# Tuning an antibody against Immunity protein 53

The starting design is an antibody Fv, a paired heavy and light variable domain, and it has no clearly predicted way of sitting on its target, the bacterial Immunity protein 53. Every structure and outcome here is a computer model's prediction, not a laboratory measurement.

Target: MEIIKWIENWYVSQCDGDWEHSYGIIIETIDNPGWSITIDLLETSIEKLFIEYSLTELSENNWYGYSVNQGQFKAVGDPTKLFFLLNLFKKIVETNSI

Starting design: VH: QVQLQESGPGLVKPSETLSLTCTVSGGPLLVKGDSSGWIRQPPGKGLEWIGSIYSGGITNYNPSLKSRVTISVDTSKNQFSLKMNSMTAADTAVYYCARTGSEKIPGTGQPLFGFFAYWGQGTLVTVSS VL: QSALTQPPSVSGAPGQRVAISCTGSSANIGAGKRVHWYQQLPRTAPKLLIYGNEYRPSGVPDRFSGSQSGTSASLVITGLQPEDEADYFCQSSDKSLKARVFGTGTKVTVL

Here is the predicted structure of the unmutated complex.
Amino acid sequence: MEIIKWIENWYVSQCDGDWEHSYGIIIETIDNPGWSITIDLLETSIEKLFIEYSLTELSENNWYGYSVNQGQFKAVGDPTKLFFLLNLFKKIVETNSI
Amino acid sequence: QVQLQESGPGLVKPSETLSLTCTVSGGPLLVKGDSSGWIRQPPGKGLEWIGSIYSGGITNYNPSLKSRVTISVDTSKNQFSLKMNSMTAADTAVYYCARTGSEKIPGTGQPLFGFFAYWGQGTLVTVSS
Amino acid sequence: QSALTQPPSVSGAPGQRVAISCTGSSANIGAGKRVHWYQQLPRTAPKLLIYGNEYRPSGVPDRFSGSQSGTSASLVITGLQPEDEADYFCQSSDKSLKARVFGTGTKVTVL
């Protein structure tokens, strides 16, 4: 609940009558299996943020990776990582906001 | 390739409604991420964005004009239109239809939106008694 | 009271460099909103010149360049040619107005 509401509020804060028609958030399953999250950061205050891709692989069933590059947050994780990846995005935004 | 052509009256009486149509050829009217819209330019003055319509029929209007502007589409004719109520002499301008495009950012491949890539020729609308 | 302000005019001799500023605010350029530039030749429609602060569409000469810093953007024309005599407009989005906004326009005169 809390993280979903935070994501909603972040999305609302990017909506300016224009951004929301071109950019957005994609959450989908992938055939690994797992989750893939893509969040557009172009035309936001953190669009130039750079975080090099890293993969954390604790086991075949416990892994995630993410990057922030070229105006996108991209993250992947095993089937149990949806909540974790959304909170990771939240942390990145809060760490890099004024 | 994509071409836009304005049509409509060149003269409108004060207090009446302006109605303009833009016909799009050489491409689709609406593409996700892009918008079609209207921009005007009073003689000897700058450009003013009037409003845009996005895929799905969502509109966004200049707040200073919002109360008297409506933009709509006719997908069967590949057209979009402007209606502006309560015209005054201050609304005398060249009216352009325009459509945004998208381009990939060199090196990244990420699409960038929001710039007006396609413009009609413009049509002068004079508001006079 | 425009959200994006440009000098009314700039001039230069052929071959010279001219720069056109586009001054915005924290509600537009300063919020990360990109700046696009349009050239308007006399009695013609505007034409896209620069998109996304700095990128040239195909067919635009490399003597045109754009940049952004802080709450402002700049268009630079090097090697000024007689055919560059036109009006130039910047354009961005404004979060406060929830609107697309054009700059006040700059007339470039080639001496």

Numbering runs sequentially along each chain. Antibody residues are labelled heavy or light, and the CDRs are the antibody's binding loops. Each mutant is built on the running best and compared with it.

## 1. Light position 98

Problem: What does light K98→R do in CDR-L3?

Solution: The mutant ranks about the same and is set aside. The substitution preserves the positive charge, and neither version settles into a reliable pose.

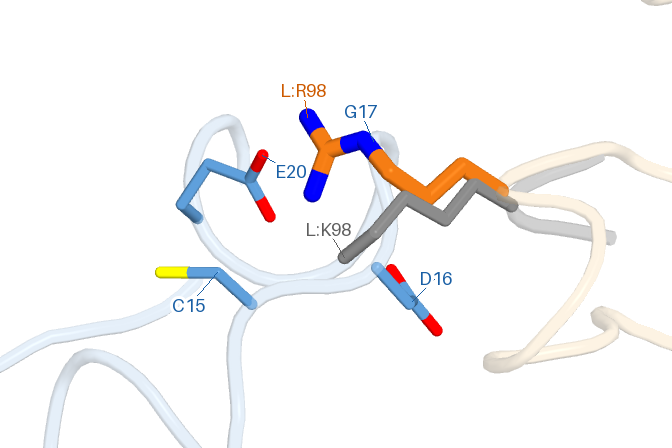
Light K98→R near target C15, D16, G17 and E20, with the old side chain gray, the new one orange and the target's residues blue. In every panel, a dashed line is a polar contact in that particular model; the discussion ignores those that don't recur across predictions.

## 2. Heavy positions 112 and 113

Problem: How do heavy L112→P and F113→R fare together in CDR-H3?

Solution: The pair ranks worse and is dropped. Two hydrophobic side chains give way to a rigid ring and a charge, but with the pose uncertain before and after, contacts cannot explain the result.

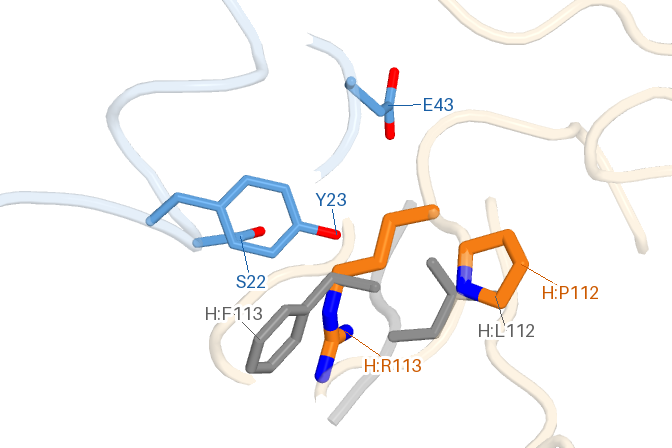
Heavy L112→P and F113→R beside target S22, Y23 and E43.

## 3. Light position 93

Problem: What happens with light S93→N in CDR-L3?

Solution: This ranks better and becomes the running best. A definite pose appears, with light N93 resting against target D16 and D18 and hydrogen bonding to both. Asparagine reaches farther than serine, which may let its amide engage these loop aspartates.

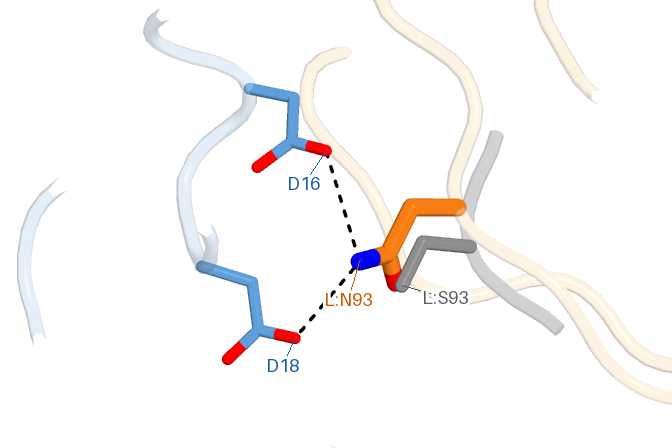
Light S93→N with target D16 and D18.

## 4. Heavy position 110

Problem: How does heavy Q110→R in CDR-H3 compare?

Solution: The ranking holds level, so glutamine stays. It leans on target Q72 and hydrogen bonds to it. Arginine instead forms a salt bridge with target D40 on a strand, lies against L42 and Q72, and bonds to the backbone of Q70 and G71. The richer contacts bring no evident advantage here.

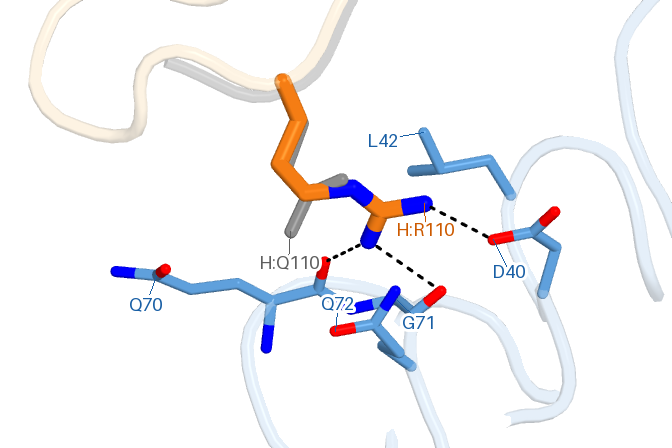
Heavy Q110→R among target D40, L42, Q70, G71 and Q72.

## 5. Light position 98

Problem: What follows from light K98→I in CDR-L3?

Solution: The ranking scarcely moves, and the substitution is not kept. Isoleucine gives up lysine's hydrogen bond to the target C15 backbone but still touches D16. Neither that bond nor the charge seems essential.

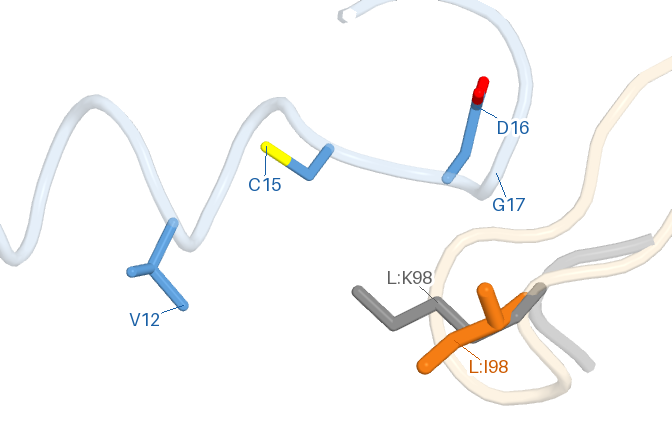
Light K98→I near target V12, C15, D16 and G17.

## 6. Heavy position 113 and light position 98

Problem: What if heavy F113→P in CDR-H3 accompanies light K98→I in CDR-L3?

Solution: The combination is computed to be favorable, and both carry forward. Proline sits against target S22 and Y23, as phenylalanine does, while isoleucine again keeps the D16 contact without the C15 bond. Heavy G33 loses a backbone hydrogen bond to target S22, and heavy Q110 leaves Q72.

These losses do not explain the gain. Since light K98→I alone is neutral, proline may help by stiffening the loop, though it is not tested alone.

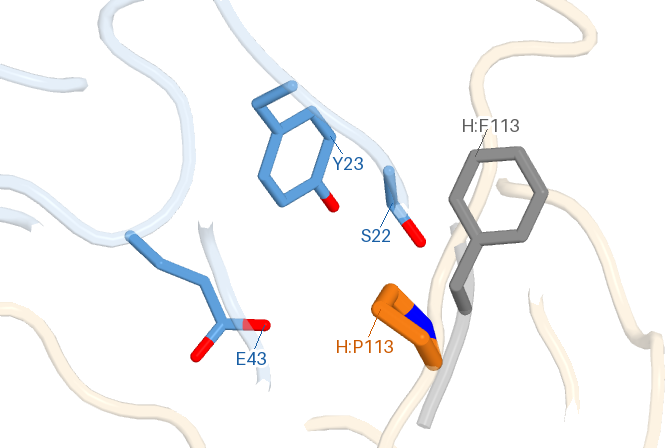
Heavy F113→P beside target S22, Y23 and E43.

## 7. Heavy position 58 and light positions 94 and 100

Problem: What comes of heavy I58→H in CDR-H2, with light D94→H and R100→S in CDR-L3?

Solution: This mutant ranks far worse and is discarded. In the running best, heavy I58 rests on target H21, light D94 grazes D16, and light R100 forms a salt bridge with D18. The mutant no longer has a dependable pose, and no single substitution can be blamed.

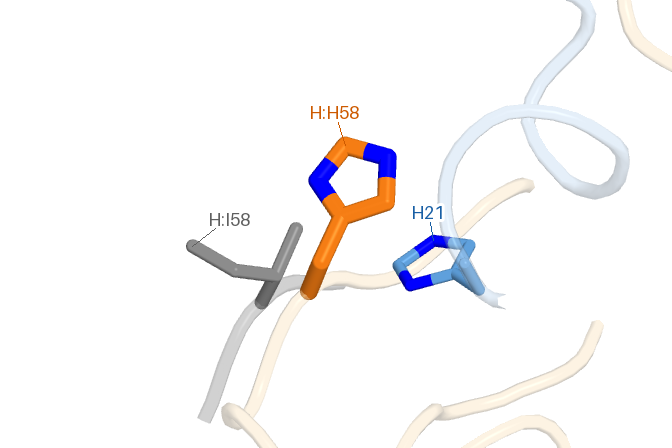
Heavy I58→H next to target H21.

## 8. Heavy position 108

Problem: What is the effect of heavy T108→Q in CDR-H3?

Solution: It ranks about level, so threonine remains. Both side chains touch target Q70, and the longer glutamine finds no new partner. Nearby, heavy Q110 loses its hydrogen bond to that residue's backbone.

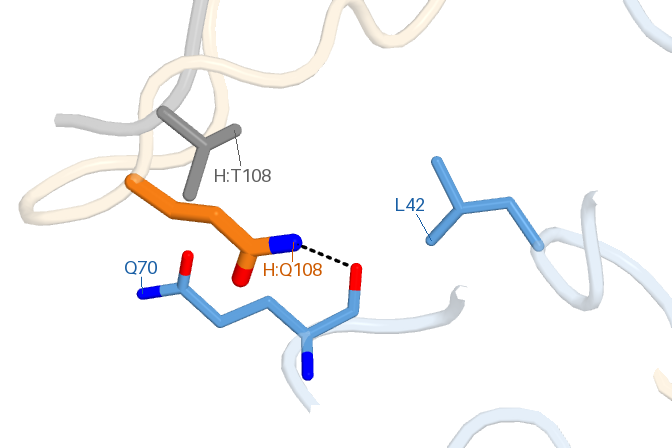
Heavy T108→Q near target L42 and Q70.

## 9. Light position 34

Problem: How does light R34→I play out in CDR-L1?

Solution: The substitution is computed to be unfavorable and is left behind. Isoleucine retains the backbone hydrogen bond and contact with target E43, but loses the salt bridge to E47. Light A99 gains a backbone bond with target D16, while heavy I105, Q110 and P111 lose interactions with L42, Q70 and Y23, respectively. A positive charge probably suits this acidic loop.

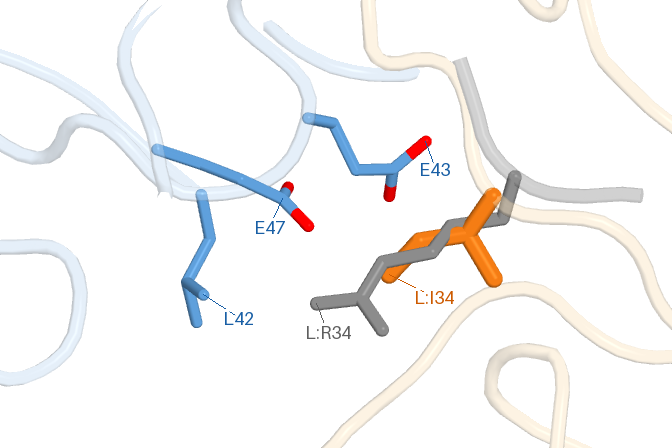
Light R34→I with target L42, E43 and E47.

## 10. Light position 94

Problem: What does light D94→N do in CDR-L3?

Solution: It ranks worse, and aspartate stays. Removing a negative charge near target D16 might seem helpful, but the faint contact there disappears, even as light N93 picks up a hydrogen bond to D16. The contacts offer no clear explanation.

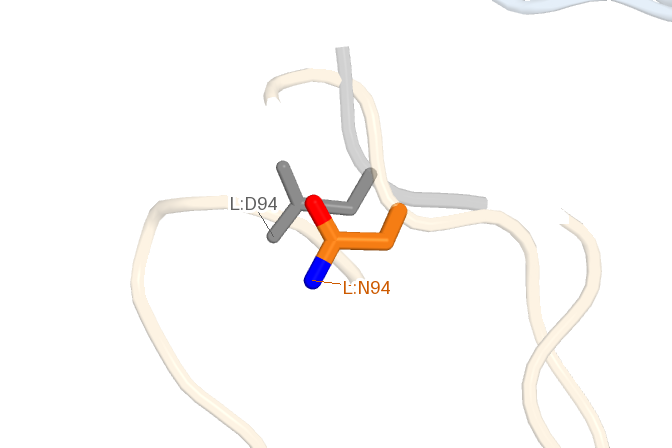
Light D94→N, with no target residue close enough to draw.

## 11. Heavy position 110 and light positions 34 and 100

Problem: How do heavy Q110→R in CDR-H3, light R34→K in CDR-L1 and light R100→F in CDR-L3 fare together?

Solution: The trio ranks better and forms the new running best. Heavy R110 keeps glutamine's contacts with target L42 and the Q70 backbone, adding a salt bridge to D40 and contacts with G71 and Q72. Light K34 preserves arginine's interactions with target E43 and E47. Light F100 lies against target D18 in place of a salt bridge.

Elsewhere, heavy L112 reaches target E43, light A99 bonds backbone to backbone with D16, and light N93 releases D18. This mutant alone cannot apportion the credit.

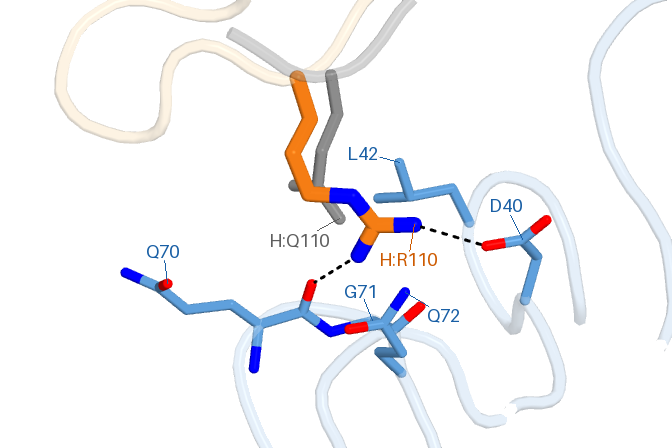
Heavy Q110→R with target D40, L42, Q70, G71 and Q72.

## 12. Heavy position 108

Problem: What happens with heavy T108→Y in CDR-H3?

Solution: Tyrosine is computed to be favorable and joins the running best. Where threonine touches only target Q70, tyrosine spans L42, E47, Q70 and G71 and hydrogen bonds to E47. A broad ring with a polar tip seems to bridge these target loops in a way threonine and glutamine do not.

The neighbors adjust too. Heavy G109 takes over the Q70 backbone bond from heavy R110, which now meets target Y23 and the S22 backbone. Heavy I105 and R110 both leave target L42.

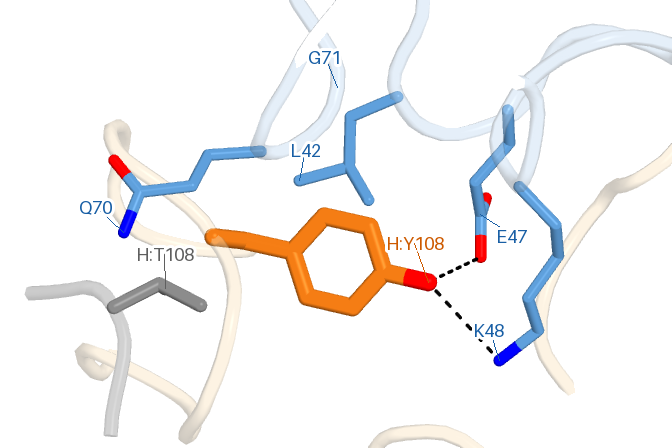
Heavy T108→Y among target L42, E47, K48, Q70 and G71, with the old binder laid onto the new pose.

## 13. Heavy position 54

Problem: How does heavy Y54→V in CDR-H2 compare?

Solution: Valine ranks worse and is not adopted. Tyrosine lies against target D18 and H21, hydrogen bonding to D18 and the G17 backbone. Valine retains only the H21 contact, and light K95 slips off target D16. The tyrosine's reach and hydroxyl probably both matter.

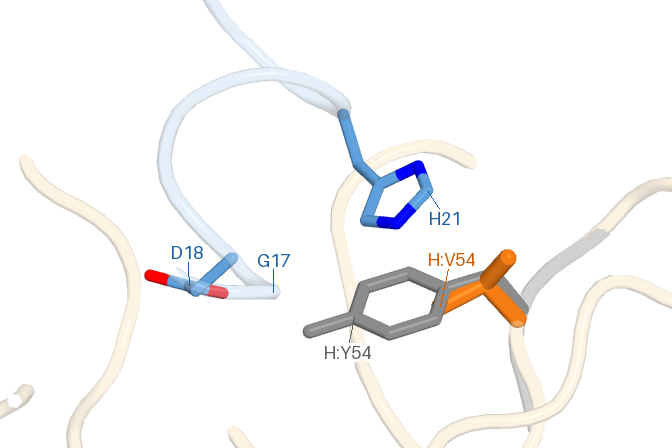
Heavy Y54→V beside target G17, D18 and H21.

## 14. Heavy positions 104, 108 and 109

Problem: What follows from heavy K104→P, Y108→T and G109→D, all in CDR-H3?

Solution: The set is computed to be unfavorable and is dropped. Heavy position 104 has no lasting target contact either way. Threonine merely brushes target Q70, and aspartate loses glycine's backbone bond to it. Heavy I105 and R110 return to their earlier contacts, and heavy L112 leaves target L42. Losing tyrosine plausibly contributes, though the effects are entangled.

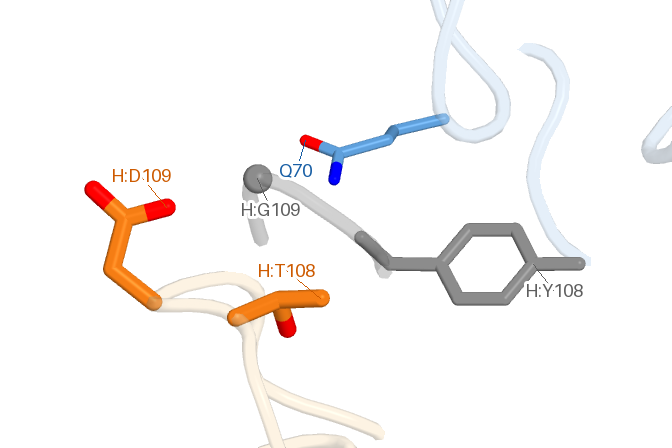
Heavy Y108→T and G109→D near target Q70, with the old binder laid onto the new pose.

## 15. Heavy position 112

Problem: What is the effect of heavy L112→Y in CDR-H3?

Solution: The mutant ranks far worse, so leucine stays. Leucine nestles against target L42 and E43, whereas tyrosine only skims Y23. Heavy Y108 also loses touch with target G71. The larger ring may not fit the space leucine occupies.

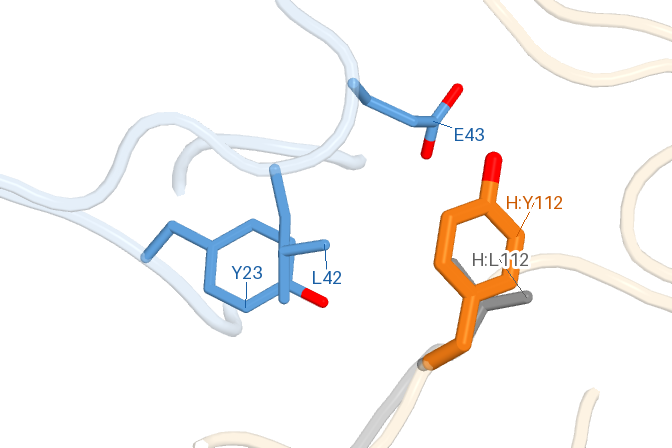
Heavy L112→Y with target Y23, L42 and E43.

## 16. Heavy positions 54 and 112

Problem: What if heavy Y54→V in CDR-H2 is paired with heavy L112→Y in CDR-H3?

Solution: Together they rank far worse, and neither is kept. The original residues hold separate patches, target G17, D18 and H21 on one hand and L42 and E43 on the other. Each substitution is unfavorable alone, and disturbing both patches may be why the pose becomes uncertain.

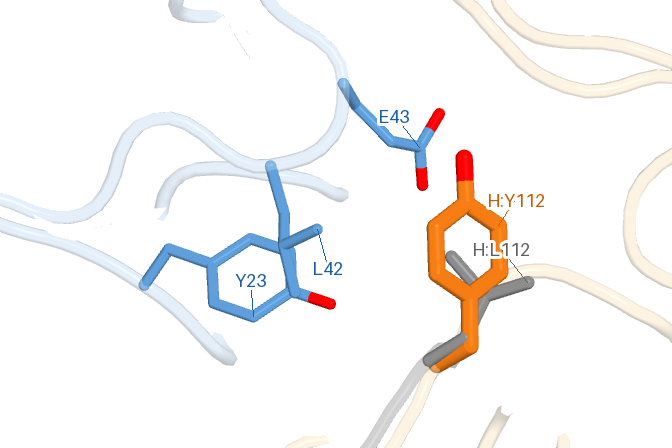
Heavy L112→Y near target Y23, L42 and E43.

## 17. Heavy position 108 and light position 57

Problem: How does heavy Y108→T in CDR-H3 fare with light P57→A in CDR-L2?

Solution: This pairing ranks worse and is set aside. Threonine keeps only the target Q70 contact, and heavy I105, G109 and R110 revert to their earlier arrangement. Light position 57 makes no consistent contact in either form, so the missing tyrosine is the likelier cause, in line with mutant 12.

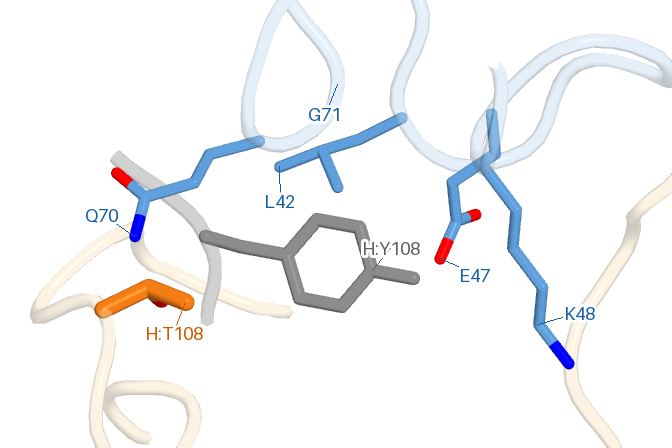
Heavy Y108→T among target L42, E47, K48, Q70 and G71.

## 18. Light position 100

Problem: What does light F100→R do in CDR-L3?

Solution: The reversal is computed to be unfavorable, and phenylalanine remains. Arginine restores the salt bridge to target D18, and light N93 regains its hold on that residue. However, heavy G109 loses its backbone bond with target Q70, and heavy L112 leaves L42. Phenylalanine's contact with D18 may better accommodate the neighboring heavy loop.

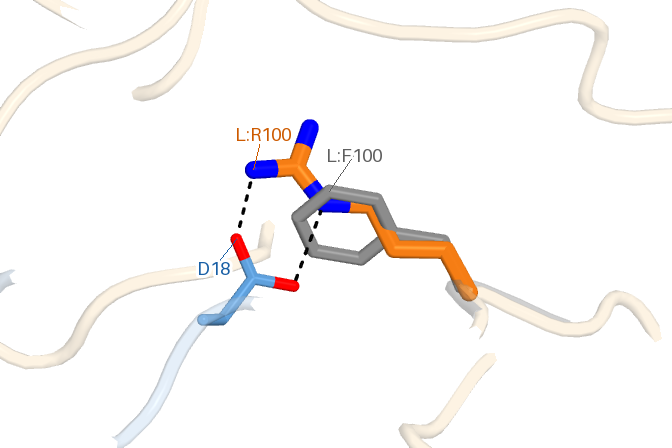
Light F100→R next to target D18.

## What this target wants

The overall best is mutant 12, which ranks far better than the start and has a confidently predicted interface. It carries heavy T108→Y, Q110→R and F113→P, with light R34→K, S93→N, K98→I and R100→F.

Final design: VH: QVQLQESGPGLVKPSETLSLTCTVSGGPLLVKGDSSGWIRQPPGKGLEWIGSIYSGGITNYNPSLKSRVTISVDTSKNQFSLKMNSMTAADTAVYYCARTGSEKIPGYGRPLPGFFAYWGQGTLVTVSS VL: QSALTQPPSVSGAPGQRVAISCTGSSANIGAGKKVHWYQQLPRTAPKLLIYGNEYRPSGVPDRFSGSQSGTSASLVITGLQPEDEADYFCQSNDKSLIAFVFGTGTKVTVL

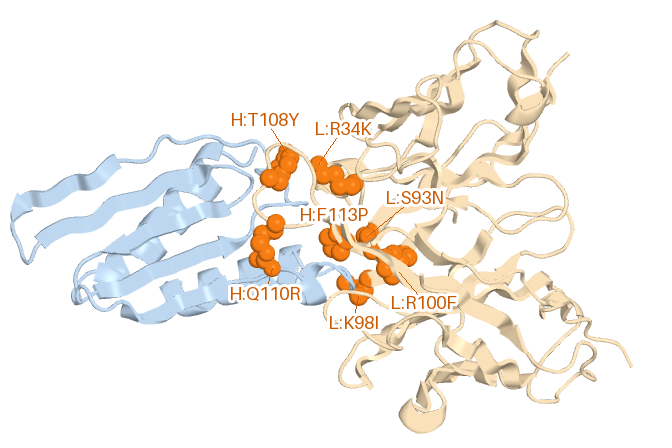
The whole final complex, with the target pale blue, the binder pale orange and the side chains that differ from the start as orange spheres.

The predictions favor a binder that grips two acidic target loops. Around target D16 and D18, they favor tyrosine at heavy 54 for hydrogen bonding, asparagine at light 93, and phenylalanine over arginine at light 100. Light K33 forms a salt bridge with D16, with light K95, I98 and A99 in contact alongside, while heavy I58 covers target H21.

Around target L42, E43 and E47, the predictions favor tyrosine at heavy 108, reaching across to Q70 and G71, leucine at heavy 112, and a positive side chain at light 34. Heavy R110 pairs with target D40 and heavy P113 rests on Y23, though both improve the ranking only in combinations.

The substitutions to avoid are those that shrink either heavy-chain tyrosine, put a bulky ring at heavy 112, or remove the charge at light 34 or 94. An added salt bridge is no guarantee: even beside these acidic residues, the predictions appear to reward fit as well as charge.